The target was homoserine kinase from Sutterella.

Target sequence: MKVTVRVPASTSNLGPGYDSLGMALSLQAKFTFEPSDELVIEGCPEAYRNADNLVMQGFRMVCEKAGRPVPAVHLVIDSEVPVARGLGSSSTCIAGGMAAANAMLGNPFTTDDLFQLCTAFEGHPDNAAPAFLGGLTASFMHEGRAVAVPFSPDPAWRFVAVIPNYEVRTEEARRIVRRDIDLSAAVHTMSHAIAMVRGLETGDEALVGAACADVLHEPYRRTLIAEYNAMRAMALEAGAATFFISGSGSTMIAATKSEAVAEAFVAKVRETWPDFAARVLTVCHEGTTVTVED

Starting minibinder: MIEELLEFSAKFIEHAEFYEDYIENRDRFSDEEREEFREELEELRELREEFREEADAGMDDEAAEEIFGRVRDSFLRVILLYDRLEARNR

In silico complex, binder last:
Amino acid sequence: MKVTVRVPASTSNLGPGYDSLGMALSLQAKFTFEPSDELVIEGCPEAYRNADNLVMQGFRMVCEKAGRPVPAVHLVIDSEVPVARGLGSSSTCIAGGMAAANAMLGNPFTTDDLFQLCTAFEGHPDNAAPAFLGGLTASFMHEGRAVAVPFSPDPAWRFVAVIPNYEVRTEEARRIVRRDIDLSAAVHTMSHAIAMVRGLETGDEALVGAACADVLHEPYRRTLIAEYNAMRAMALEAGAATFFISGSGSTMIAATKSEAVAEAFVAKVRETWPDFAARVLTVCHEGTTVTVED
Amino acid sequence: MIEELLEFSAKFIEHAEFYEDYIENRDRFSDEEREEFREELEELRELREEFREEADAGMDDEAAEEIFGRVRDSFLRVILLYDRLEARNR
């Protein structure tokens, strides 16, 4: 039995949607599992070739929830998703392990069950939701369970991800943001997050440009990314509808419905910051998918 | 803790001073716009200096978080002002 799992990367916050909005992107991780006599992991640095690998942690959690022993597996990781860059690598890895274990056990759990388990492990649902469900989601906790509300962005959107060659520590990025806000900031956030979702669904570049204006995290988190100001100016001058920090960073994303704008911006980024990766991505409308071969 | 908040406040000043340099050295900004930004930045500088002085005098974590909250609010006003001026003159 060979189980192949594909999980999309995700962006989160999307400007004003702090800790609620998440969106699956067309950047994928593939995880291949086969029965083995002992645990063997390939396709990652040596430091991660052990039972503490996040993929295997997710795998083990599902086995334990099912009351089943953890089988030895040969895991091959083939991932496009960069670690610690604000593209949901942790959720992607955990979802991959969970879906694989679920399939190998004969599917005792639903996708929602796995989503709940992943959310409980990570402590929040915003990257887990798009990893399992695909598309754009707004998520929140209700009576101890995660609720993910799905949305369908206009397929014409292009998301240029610029991936710096350095990390922003999640803990630092959480500590730099404000702990309390006044009523006007709360109203701003509610109105702009709602408008952002509407603009992404309808393909309204002007609405997205106006709505993607955060007052909770981006003003402070931009100071952790040296290239932020120059890159934002470059994206907007190329014609992008908006520009935002992916998750806690360091990845930055420009949004446009124009392939020509996306390609022009990528070219300028590669010329100016040759050590950064630049990718034109689209929404991944499918979440985690599983293929089983005998 | 307090040391980390002081470090963040230093990054805010450095970032705001980058914006000041940008505005001061571009002909497309008016003298009135430059003065408006200088005034807002000076408020941030004064508040950060107050924070640094109180930290040197031995403040507790709760007091540090309160004054850093005020630094955050001042920096947000600087950022919003910069974004508005940049957009107006783009």

Nothing was tested at the bench; all structures and effects on binding are computed predictions.

## Mutant 1: H15S, R72F, L76Y, D83W

The prediction was that H15S, R72F, L76Y and D83W together weakened binding greatly. Originally, binder His15 hydrogen-bonded to target Asn229, Arg72 to the backbone of target Ile176 and Val177, Leu76 rested on target Val215 and Pro219, and Asp83 paired with target Arg222. The mutant could not be placed reliably, so its contacts offered no explanation. The starting design remained the running best.

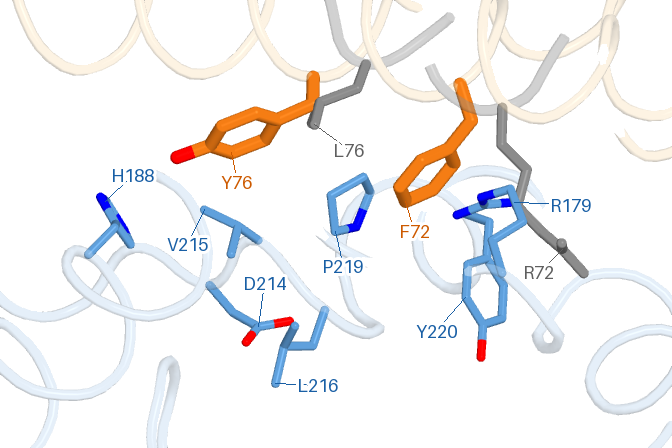
R72F and L76Y near target Val215, Pro219 and Tyr220, with old side chains gray, new ones orange and target residues blue. Dashes in these pictures mark polar contacts in a single prediction; the text goes by what most predictions agree on, which may be fewer bonds.

## Mutant 2: L76V

Once L76V was made, the binder was predicted to grip more loosely than the running best. On helix 3, leucine had touched target Val215 and Pro219, whereas valine met Pro219 and Tyr220, leaving Val215 to binder Leu80. Valine was probably too short to cover this nonpolar patch as well, and leucine stayed.

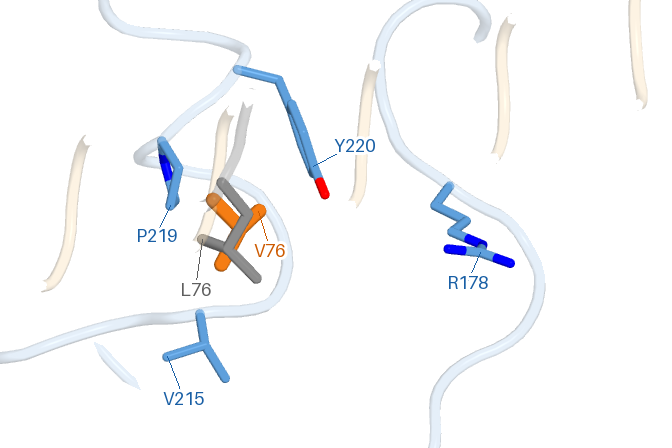
L76V beside target Val215, Pro219 and Tyr220.

## Mutant 3: R72Q

The binder with R72Q was expected to bind more avidly than the running best. This helix 3 glutamine kept the hydrogen bond to the target's Ile176 backbone and still lay against Arg178 and Tyr220, though it let go of Val177. Binder Leu80 also gained target Val215. Removing a positive charge beside target Arg178 plausibly eased repulsion. R72Q was carried forward.

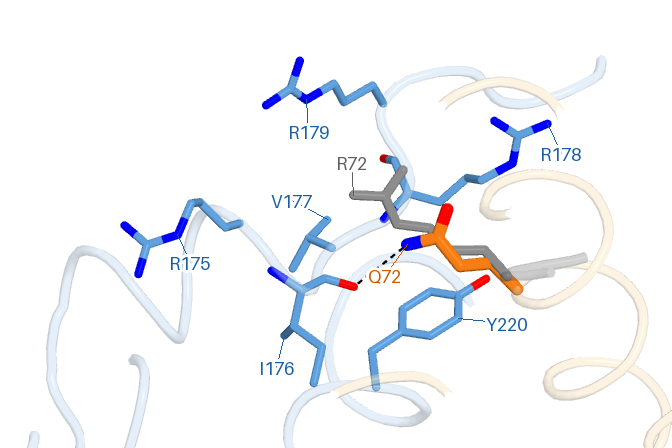
R72Q with target Ile176, Val177, Arg178 and Tyr220.

## Mutant 4: L76M

When L76M was applied, predicted binding stayed about flat. Methionine retained target Val215 and Pro219 and added Tyr220, while binder Ile79 lost touch with target Arg222. A flexible nonpolar chain seemed an adequate replacement but no better, so Leu76 remained.

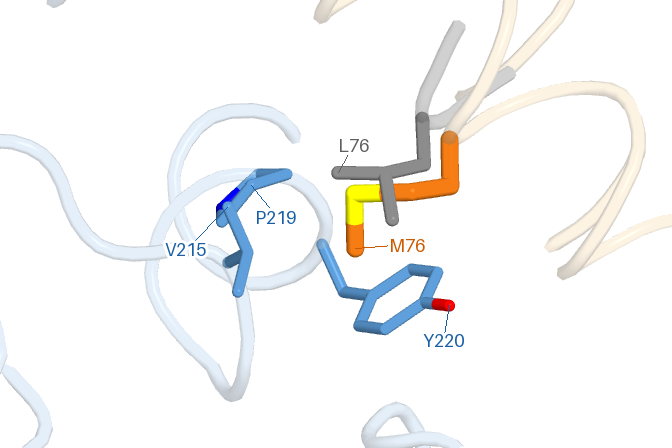
L76M against target Val215, Pro219 and Tyr220.

## Mutant 5: F8L, Y19T, Q72R, E86D

With F8L, Y19T, Q72R and E86D, the binder was expected to bind much less tightly. On helix 1, Leu8 kept target Ile176 but lost Glu172 and Arg175, and Thr19 hydrogen-bonded to target Asn229 but no longer to Arg222. On helix 3, Arg72 lost the bond to the target's Ile176 backbone, while Asp86 gained a salt bridge to target Arg232. Reversing R72Q likely contributed, though its share could not be separated. None was kept.

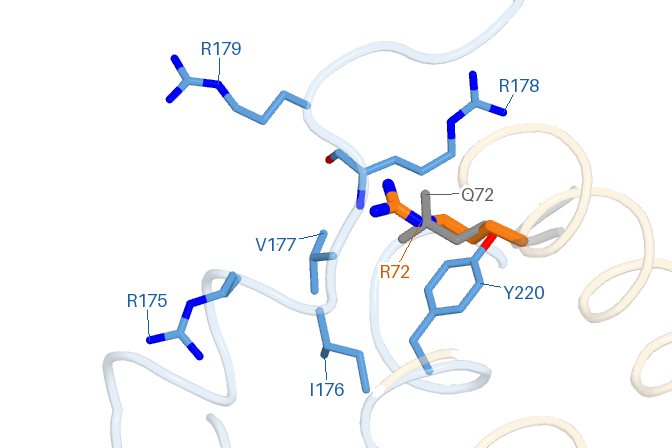
Q72R with target Ile176, Val177, Arg178 and Tyr220.

## Mutant 6: F75N

The prediction for F75N was that it left binding essentially unchanged. The helix 3 ring had leaned on target Tyr220 and Thr223; asparagine instead hydrogen-bonded to the backbone of target Pro219. The polar contact may have offset the lost packing. The running best kept Phe75.

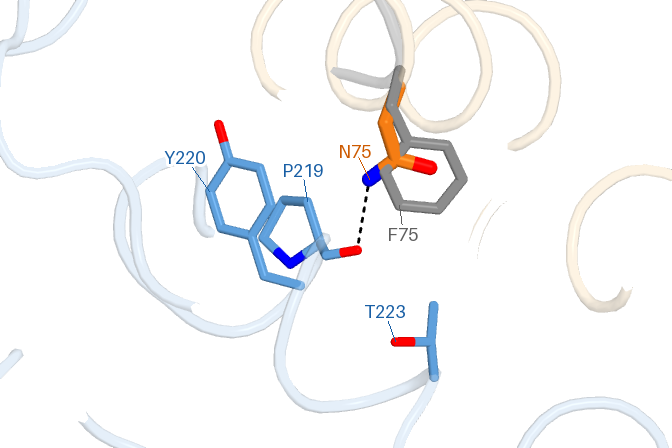
F75N near target Pro219, Tyr220 and Thr223.

## Mutant 7: Y22H, R28G, E65W, L76F

Once Y22H, R28G, E65W and L76F were made, the modelled grip was looser than the running best's. Binder His22 lacked tyrosine's hydrogen bond to target Glu237, and Gly28, in a loop, gave up a glancing contact with that residue. Binder Trp65 newly reached target Arg179. Phe76 covered target Val215 and Pro219 as leucine had, but binder Leu80 lost Val215, perhaps through crowding. No single cause was isolated, and the set was dropped.

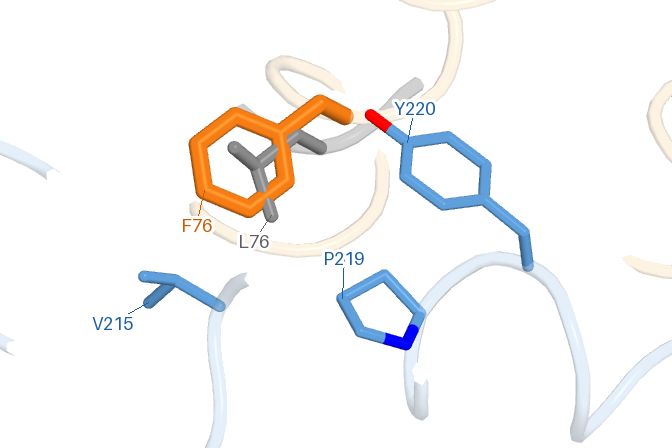
L76F beside target Val215, Pro219 and Tyr220.

## Mutant 8: F18W

The binder carrying F18W was predicted to bind more avidly than the running best. On helix 1, phenylalanine had touched only target Asn229, while tryptophan extended to Ala230 as well. Binder Arg90 also came against target Leu236. The larger ring presumably buried more of this target helix, and F18W joined the running best.

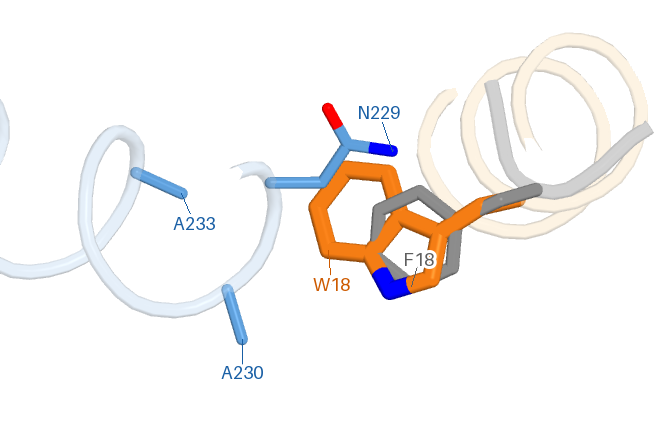
F18W with target Asn229, Ala230 and Ala233.

## Mutant 9: H15Y, Y19D, F75E, E86M

When H15Y, Y19D, F75E and E86M were applied, computed binding fell sharply. Binder Tyr15 spread beyond target Thr223 to Arg222, Ile225 and Asn229, and Asp19 formed a salt bridge with target Arg222 but lost Asn229. Binder Glu75 kept only target Tyr220, and Met86 found no lasting partner.

The whole binder shifted, pulling its Glu4 and Phe8 out of their packing against target Arg175, and its Phe12 off target Ile176. The new contacts apparently could not pay for that displacement, and the running best stood.

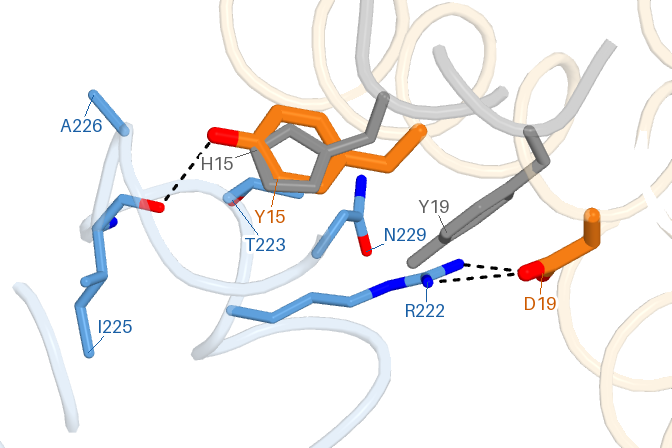
H15Y and Y19D near target Arg222, Thr223, Ile225 and Asn229.

## Mutant 10: Y22V

With Y22V, the binder was expected to bind about as tightly. The helix 1 tyrosine had touched target Ala233 and hydrogen-bonded to Glu237, and valine held neither. Those contacts therefore seemed dispensable, although the running best kept Tyr22.

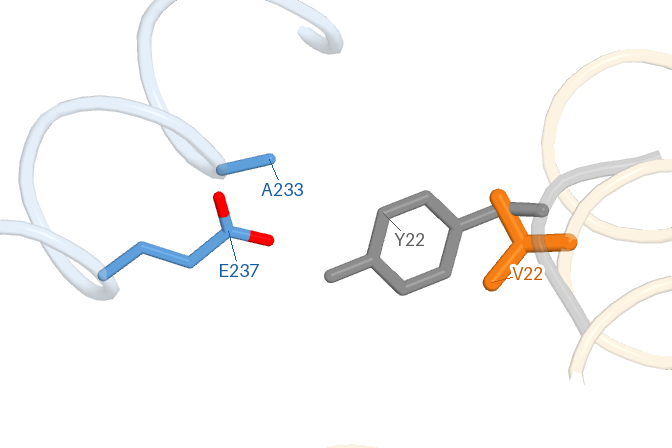
Y22V with target Ala233 and Glu237.

## Mutant 11: E4M, F8L, F75N, I79A

The prediction was that E4M, F8L, F75N and I79A together strengthened binding. Binder Met4 gave up a salt bridge to target Arg175 and lay along Glu171, Glu172 and Arg175, whose side chains offer nonpolar carbons beneath their charged tips. Binder Leu8 kept target Glu172 and Ile176 but lost Arg175, which binder Leu5 picked up. On helix 3, Asn75 traded ring packing for a hydrogen bond to the target's Pro219 backbone, while Ala79 stayed on Pro219 and bonded through its own backbone to target Arg222.

Some hydrogen bonds disappeared elsewhere, including binder Tyr19 to target Asn229 and binder Tyr22 to target Glu237. F75N alone had been neutral earlier, and no single substitution could take the credit. All four were carried forward.

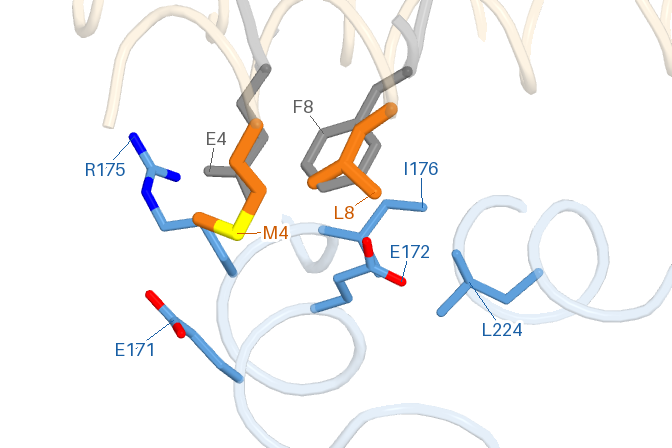
F8L and E4M near target Glu171, Glu172, Arg175 and Ile176.

## Mutant 12: H15N

Once H15N was made, the binder was predicted to grip about as tightly as the running best. Like histidine, this helix 1 asparagine touched target Thr223 and hydrogen-bonded to Asn229, which may have been enough. The bond to the Thr223 backbone went, as did that from binder Ala79 to target Arg222. His15 stayed.

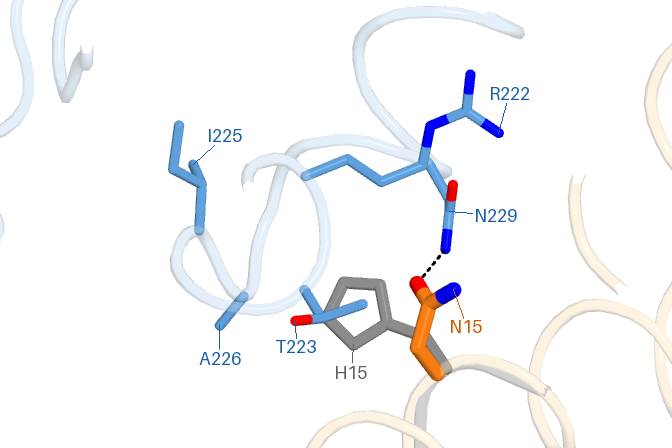
H15N with target Arg222, Thr223 and Asn229.

## Mutant 13: F12M, H15Q, A79N, R90Y

The binder with F12M, H15Q, A79N and R90Y was expected to bind far less avidly than the running best. Phe12 on helix 1 had bridged target Ile176, Tyr220 and Thr223, but methionine held only Ile176. Binder Gln15 and Asn79 added hydrogen bonds to target Arg222, and Tyr90 replaced a like-charge approach to target Arg232 with contact on Leu236.

Binder Lys11 left target Thr223 and Leu224 to pair with Glu172, and binder Trp18 lost target Ala230. I suspect the lost packing outweighed the polar gains, though F12M was never tried alone. The set was discarded.

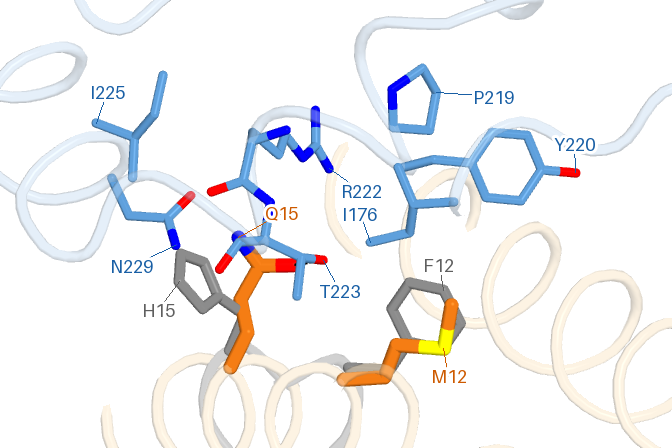
H15Q and F12M near target Ile176, Tyr220, Arg222 and Thr223.

## Mutant 14: N25D

When N25D was applied, modelled binding stayed roughly level. Neither side chain at this helix 1 position made lasting contact with the target, so the added charge probably had little to act on. Asn25 was retained.

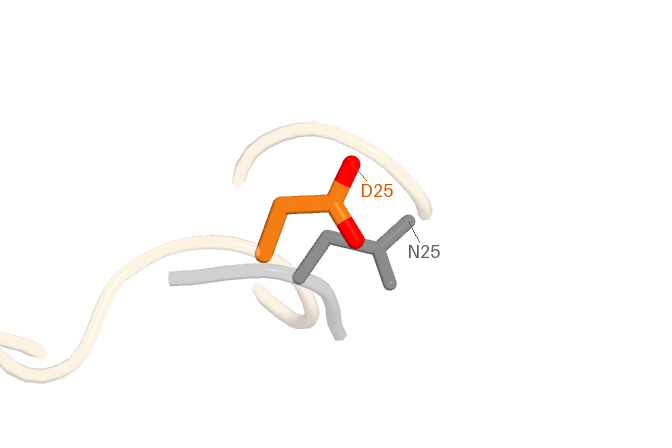
N25D, with no target residue near enough to draw.

## Mutant 15: E7Q

With E7Q, the binder was expected to hold on about as tightly. Glu7 on helix 1 had sat near the similarly charged target Glu172, and glutamine removed that pairing without forming a stable contact. Any repulsion was presumably mild, perhaps screened by water. The running best was unchanged.

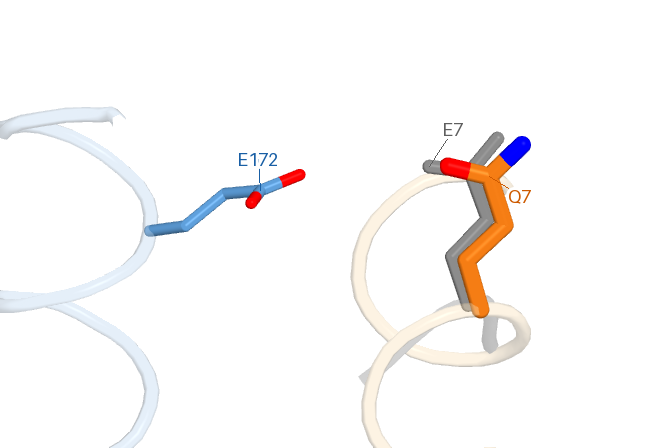
E7Q beside target Glu172.

## Mutant 16: L8F

The prediction for L8F was that it left binding much the same. Phenylalanine added target Arg175 and Leu224 to leucine's contacts with Glu172 and Ile176, while binder Met4 lost target Glu172. Either hydrophobic residue seemed to serve here, and Leu8 stayed.

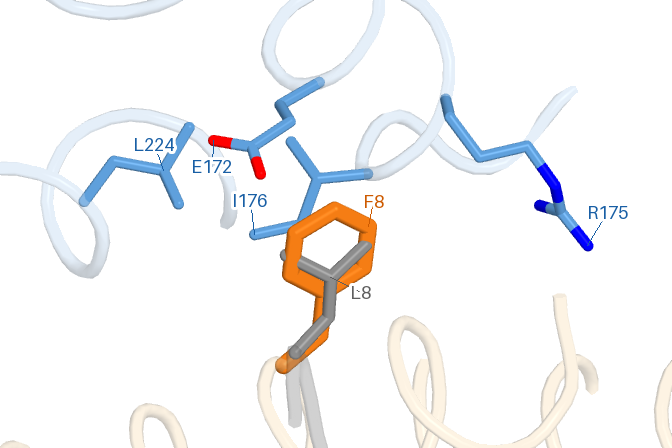
L8F with target Glu172, Arg175, Ile176 and Leu224.

## What the predictions favored

The overall best was mutant 11, which carried E4M, F8L, F18W, R72Q, F75N and I79A and was predicted to bind far better than the start.

Final sequence: MIEMLLELSAKFIEHAEWYEDYIENRDRFSDEEREEFREELEELRELREEFREEADAGMDDEAAEEIFGRVQDSNLRVALLYDRLEARNR

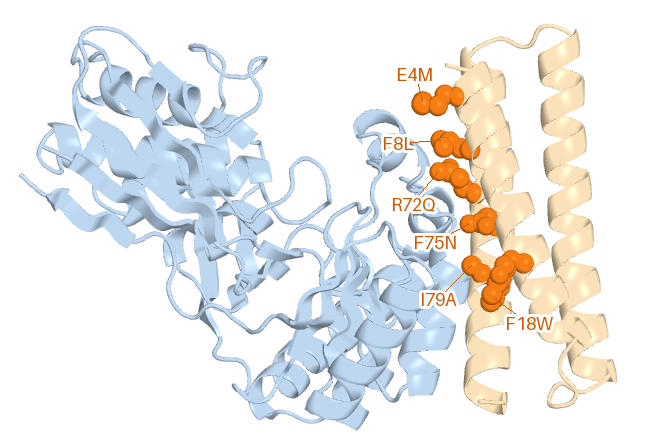
The final complex, with the target pale blue, the binder pale orange and side chains that differ from the start as orange spheres.

Binder helices 1 and 3 carried the confidently modelled interface. The clearest preferences were for neutral, hydrogen-bonding glutamine at position 72 beside target Arg178, a large aromatic at 18 over target Asn229 and Ala230, and leucine or methionine at 76 against target Pro219. Met4, Leu8, Asn75 and Ala79 were favored as a group, with position 8 also accepting phenylalanine.

On less direct evidence, the predictions favored keeping binder Phe12 across target Ile176, Tyr220 and Thr223, histidine or asparagine at 15 facing target Asn229, and Tyr19 reaching target Arg222. The binder's acidic Asp73, Asp83 and Glu86 paired with target Arg178, Arg222 and Arg232, respectively, though none was tested alone. Positions 7, 22 and 25 tolerated the single substitutions tried.

The predictions disfavored arginine at 72, short valine at 76, and the combinations that put an aromatic at 76, shortened Tyr19 or removed the Phe12 ring, even when these brought new salt bridges or hydrogen bonds.